A binder for the DUF2787 domain-containing protein from Shewanella faces a site of mixed chemistry. Leucine and aromatic side chains lie near acidic groups and the exposed backbone of loops, so covering the nonpolar surface risks burying polar atoms that need partners. Every structure and outcome here is computed, and statements about binding describe the quality of a predicted interface, untested by experiment.

Target sequence: MKITLKRPQTPAMPSELYTLINQVLMTAEPKSSNAITLNFRDPEYSAEAGGFHPVEIRLEKQDAHWRMVYMTDFAFHGYPIPELIKDIDICFNSNQVYSSLCGWMCPQECKELIKLFIENFISYHSMDVYQVRVSHD

Starting design, a 71-residue minibinder: MTLEEFLKKVDEAKTPREVGEIFFEFLEENGIEEDALTTAGKIKGITNAPLPEAKQRAKIIIKILKKRQEQ

Predicted complex (target, then binder):
Amino acid sequence: MKITLKRPQTPAMPSELYTLINQVLMTAEPKSSNAITLNFRDPEYSAEAGGFHPVEIRLEKQDAHWRMVYMTDFAFHGYPIPELIKDIDICFNSNQVYSSLCGWMCPQECKELIKLFIENFISYHSMDVYQVRVSHD
Amino acid sequence: MTLEEFLKKVDEAKTPREVGEIFFEFLEENGIEEDALTTAGKIKGITNAPLPEAKQRAKIIIKILKKRQEQ
């Protein structure tokens, strides 16, 4: 599947992230839709054993172009019965970042956290740790 | 525990569980937490990650929280 992804500069994302997204979409079955969700999951990740946190990237069509809406990882939280909840959530439409431990932040406040998240995700994808699913709305 | 002591202990940690324990101790001593069960549940995001990532997340998040506390 081929799309034209618009790349906002604020917050800037590394070119490697856009390359990764395009590679995933090129292997996906073509489907007519206005929204795409990329889901990256380590099948070995569990509350007990740990592992690589699941990641979700949301793309939405805006006019003739597609845009990244959010990029989010999830972790098991909760003591008696752990549940999978948002851990770091980059919201491109609102230019805000959420952390389960810090709450809402402006991107300038958490530049290092954003960098860490993106660089680790790219590295983990290159290590082939994820099963990748593409969903269409 | 001071920020400098925290960073050193995290660098020396050998497991994600140790990182989580150091992180929890810092939060408790600095009055950053709401309650122990909620905080312990939230720290799983650090303790359930690979060790290098657990260290990186712990150090960055504590710096953010300390900066906010000082404002």

In the starting model, the binder's third helix lies against target loops around Y45, H77 and L101. Its fourth helix sets I60, I61 and I64 against a largely nonpolar surface, while its R57 pairs with the target's D73 and D87. Each step mutates the best design so far and is judged against it.

The first step mutates E to T at position 53 and R to Y at position 68. The variant is predicted to bind far worse. In the starting binder, E53 hydrogen-bonds to target Y124, while R68 bonds to the backbone of target C102 and W104 and forms a salt bridge with E109. The variant cannot be placed reliably on the target, so its contacts are unknown and neither mutation can be singled out.

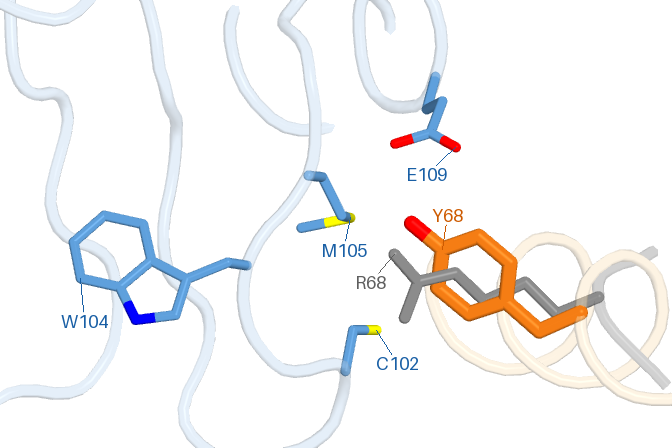
R to Y at position 68 beside target C102, W104, M105 and E109, with the old side chain gray, the new one orange and target residues blue. Here and below, any dashes link polar atoms that lie close in one sampled model; only those that persist from model to model count as bonds in the text.

Next come G to N at position 41 and K to F at position 42, both in the third helix. Predicted binding is about the same. The backbone hydrogen bond from binder G41 to target G78 gives way to one between N41 and target H77. The phenylalanine rests on target H77 and L101, as the lysine does, and also reaches S100. This extra contact brings no net gain, and the starting design stays.

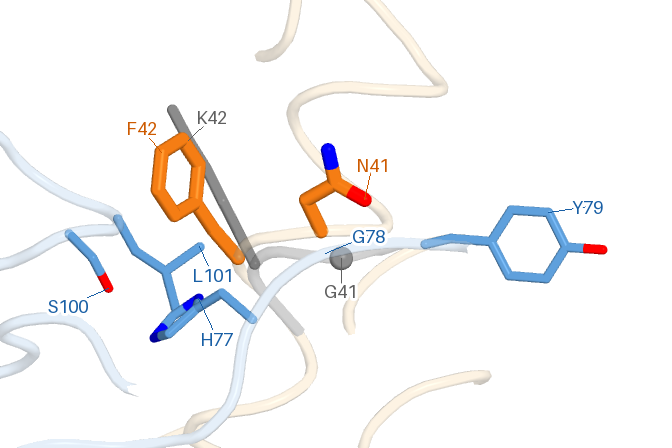
G to N at position 41 and K to F at position 42, with target H77, G78, S100 and L101.

Mutating P to L at position 50 and E to H at position 53 gives a design predicted to bind much more weakly. The leucine, in the loop between helices, keeps target F52 and trades G51 for Y124 and M127. The histidine still hydrogen-bonds to target Y124, but binder R57 loses its packing against target I88 and L116. The pair may therefore disturb how the fourth helix sits.

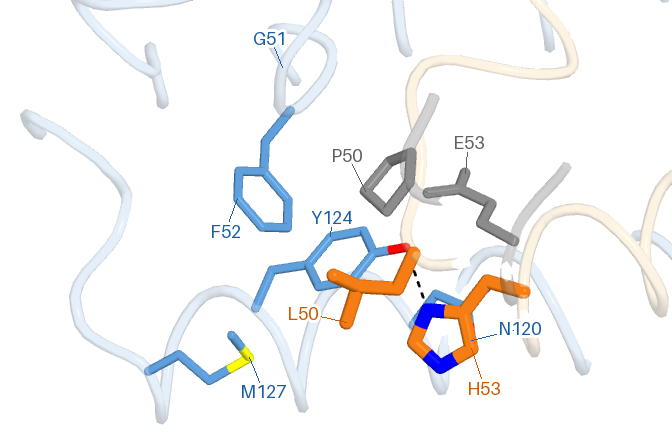
P to L at position 50 and E to H at position 53, with target G51, F52, N120, Y124 and M127.

The following step combines N to Y at position 48 with I to M at position 64, and is predicted to bind far worse. The tyrosine preserves the asparagine's hydrogen bonds to target A47 and G51 but no longer touches Y45. The methionine exchanges target C102 for L113. A ring may be too bulky at 48, or a flexible chain may be costlier to order at 64; the contacts do not settle it.

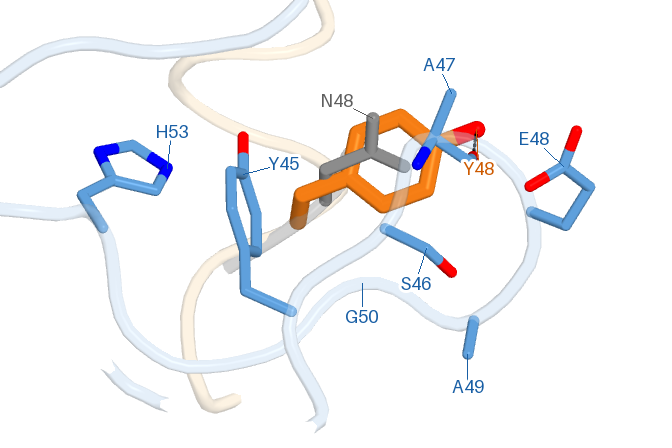
N to Y at position 48, with target Y45, A47, G50 and H53.

With K to R at position 44 and A to L at position 49, the design is predicted to bind better. The original residues only graze the target. The arginine hydrogen-bonds to the backbone of target A47 and G78 and lies against H77, Y79 and P82, while the leucine covers target H53. Arginine's flat, donor-rich guanidinium group plausibly suits the job of bridging loops, although the leucine may share the credit. Binder E53 and Q56 also gain contact with target N120. Both mutations are carried forward.

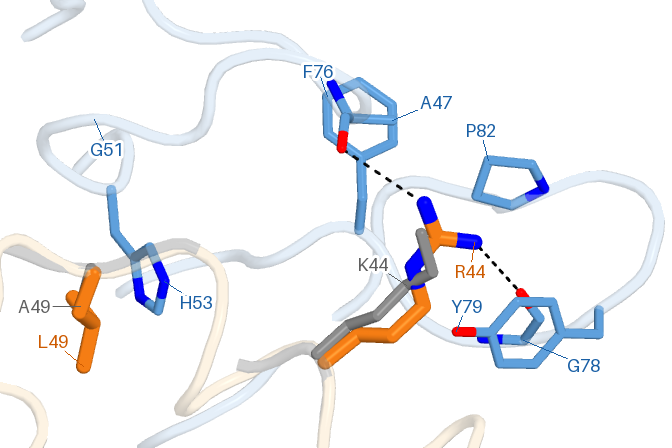
K to R at position 44 and A to L at position 49, with target A47, H53, G78, Y79 and P82.

On this new background, K to R at position 42 and I to L at position 60 leave predicted binding essentially unchanged. Position 42 still touches target L101, and position 60 still sits against target E112, L113 and L116. These conservative mutations preserve both chemistry and partners, which probably explains the tie. Neither is kept.

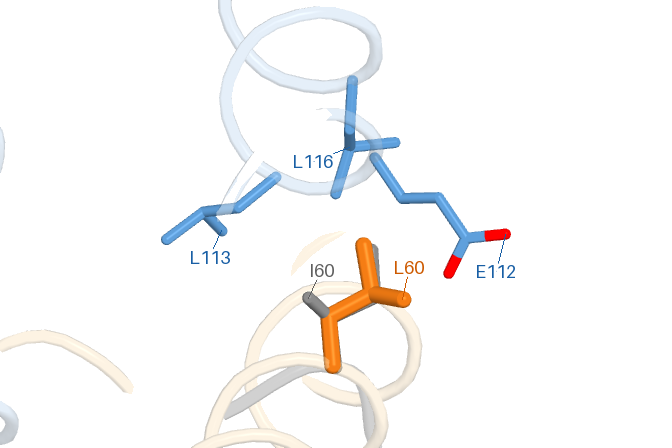
I to L at position 60, with target E112, L113 and L116.

Another step makes G to T at position 41 and N to V at position 48. The result is predicted to bind much more weakly. The threonine bonds to target H77 in place of G78, and binder R44 slips away from target P82. The valine contacts target Y45, G50 and H53 and retains the backbone bond to G51, but the bond to A47 is gone. Valine's side chain cannot hydrogen-bond, a likely drawback among these polar groups.

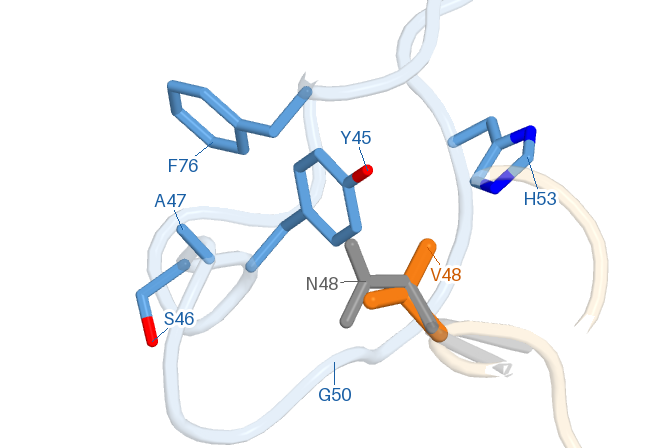
N to V at position 48, with target Y45, A47, G50 and H53.

In the fourth helix, E to D at position 53 is paired with R to Q at position 57, and the variant is predicted to bind far worse. The shorter aspartate keeps a hydrogen bond to target Y124 but loses the packing against it and N120. The neutral glutamine hardly reaches the target, and the salt bridges to target D73 and D87 disappear. Leaving those acids without a positive partner is a probable cost, though the mutation at 53 may also contribute.

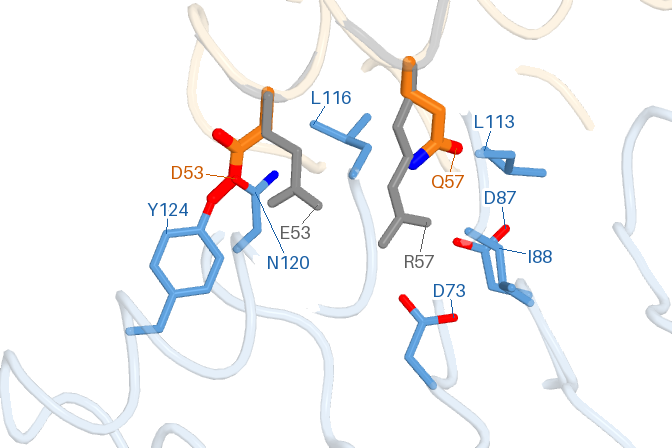
E to D at position 53 and R to Q at position 57, with target D73, D87, N120 and Y124.

After Q to D at position 56 and R to A at position 68, the design is predicted to bind about as well as before. The aspartate stays against target L116 but drops the hydrogen bond to N120. The alanine makes no lasting contact, giving up the bonds to target C102, W104 and E109. Those interactions appear dispensable, perhaps because water competes for them near the helix end. The best design so far is unchanged.

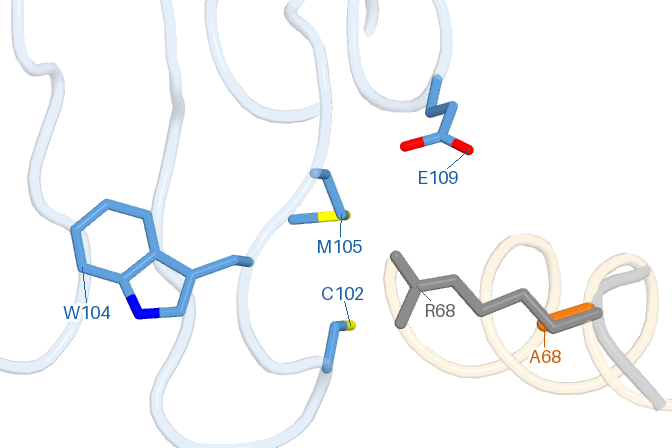
R to A at position 68, with target C102, W104, M105 and E109.

The next pair is K to Y at position 42 and E to H at position 53. This design is predicted to bind much more weakly. Beforehand, the lysine touches target L101 and the glutamate engages target N120 and Y124; afterwards there is no trustworthy bound arrangement to inspect. Every replacement of binder E53 has accompanied a large loss, which suggests that glutamate matters, although it is never mutated alone.

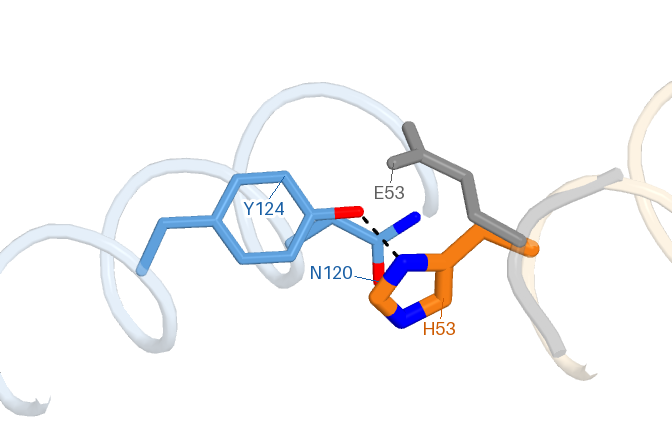
E to H at position 53, with target N120 and Y124.

Mutating N to T at position 48 and R to Q at position 68 yields a design predicted to bind more tightly. Where the asparagine bonds to target A47, the threonine hydrogen-bonds to target Y45 and H53 and nestles against Y45, with the backbone bond to G51 intact. Threonine is close to valine in shape, so its hydroxyl may be what suits this spot. The glutamine retains only the bond to the backbone of target C102. The contacts point to position 48 without isolating it, and both mutations are carried forward.

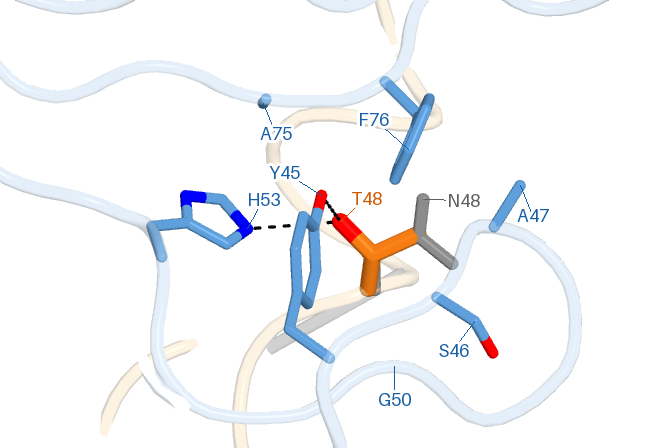
N to T at position 48, with target Y45, A47, G50 and H53.

Then come G to A at position 45 and L to K at position 65, with no appreciable change in predicted binding. The added methyl group reaches target L101, while binder F23 loses contact with that residue. The lysine replaces packing against target C102 with a hydrogen bond to the L101 backbone. Gains and losses seem to cancel, and the pair is not retained.

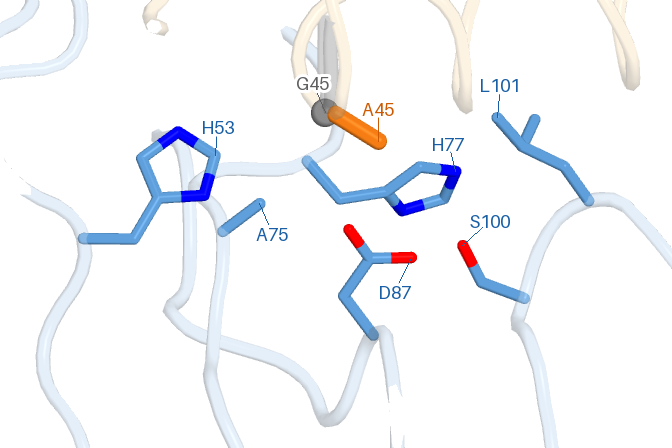
G to A at position 45, with target H53, H77, D87 and L101.

A design with T to W at position 48 and R to Y at position 57 is predicted to bind far worse. The tryptophan leans on target A47 and G50 but makes none of the threonine's hydrogen bonds. The tyrosine finds target L101, L113 and L116 while abandoning the salt bridges to D73 and D87. Binder G41 and R44 also lose their bonds to target G78. Aromatic packing apparently cannot make up for this polar network.

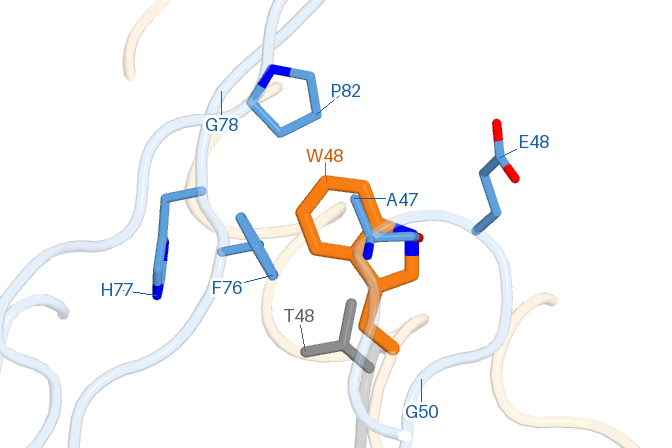
T to W at position 48, with target A47, G50, H77 and G78.

The next step introduces K to E at position 42 and I to K at position 60. The variant is predicted to bind much more weakly. No dependable model of its complex emerges, so only the old contacts offer clues. Binder I60 lies against target L113 and L116, where leucine is tolerated and a charge would probably be costly to bury, even with target E112 nearby. The charge reversal at 42 could also matter.

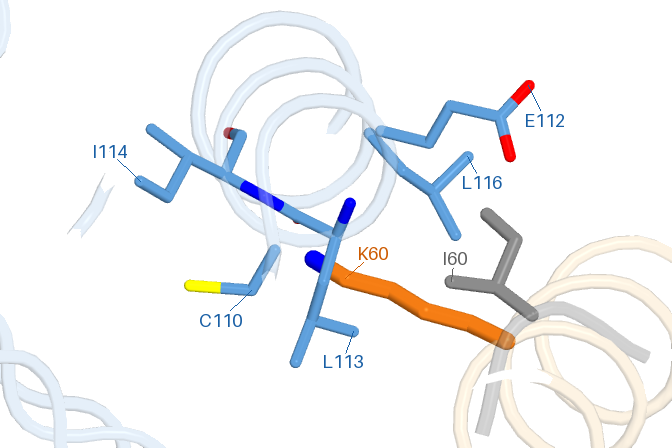
I to K at position 60, laid onto the earlier design's pose, with target E112, L113 and L116.

With L to H at position 37 and G to T at position 41, predicted binding stays roughly level. The leucine only brushes target Y79, and the histidine has no stable partner. The threonine loses the backbone bond to target G78 at little apparent cost. That tolerance makes valine at 48 the likelier cause of the earlier loss involving this same threonine. Neither mutation is adopted.

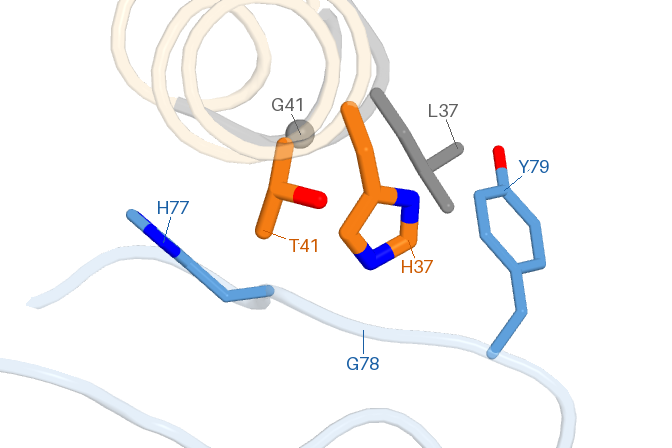
L to H at position 37 and G to T at position 41, with target H77, G78 and Y79.

Mutating L to F at position 37 and P to F at position 50 gives a design predicted to bind about equally well. Binder F37 settles against target Y79, and F50 touches target G51 and F52 just as the proline does. The larger side chains seem to add little, and the best design so far stands.

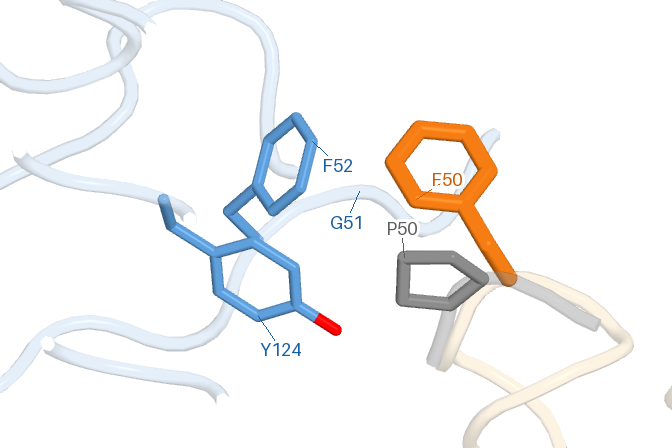
P to F at position 50, with target G51, F52 and Y124.

The overall best design carries K to R at position 44, N to T at position 48, A to L at position 49 and R to Q at position 68. It is predicted to bind far better than the starting design.

Final sequence: MTLEEFLKKVDEAKTPREVGEIFFEFLEENGIEEDALTTAGKIRGITTLPLPEAKQRAKIIIKILKKQQEQ

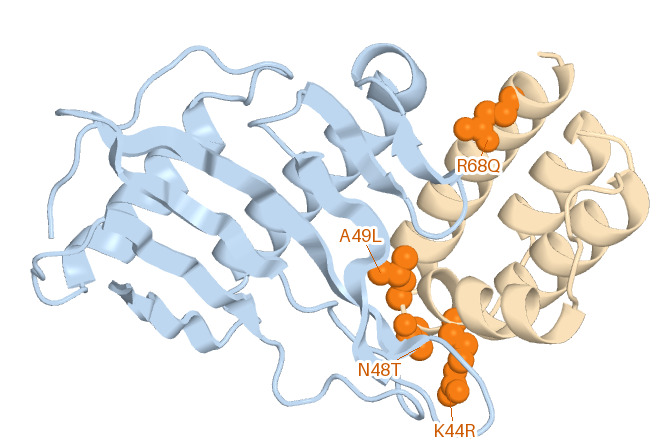
The whole final complex, with the target pale blue, the binder pale orange and the side chains that differ from the start as orange spheres.

Against this target, the predictions favor a binder that gives polar groups matching partners and covers the nonpolar surface beside them. Along the third helix and adjoining loop, that means arginine at 44 for the backbone of target A47 and G78, a small hydroxyl-bearing residue at 48 for target Y45 and H53, and leucine at 49 against H53. On the fourth helix, they favor glutamate at 53 for target N120 and Y124, arginine at 57 for target D73 and D87, and aliphatic side chains at 60, 61 and 64 over target L101, C102, M105, L113 and L116.

Binder positions 37, 41, 56, 65 and 68 appear more forgiving. As far as paired mutations can show, the predictions argue against bulky or purely nonpolar residues at 48, replacing the glutamate at 53, removing the positive charge at 57 and burying a charge at 60.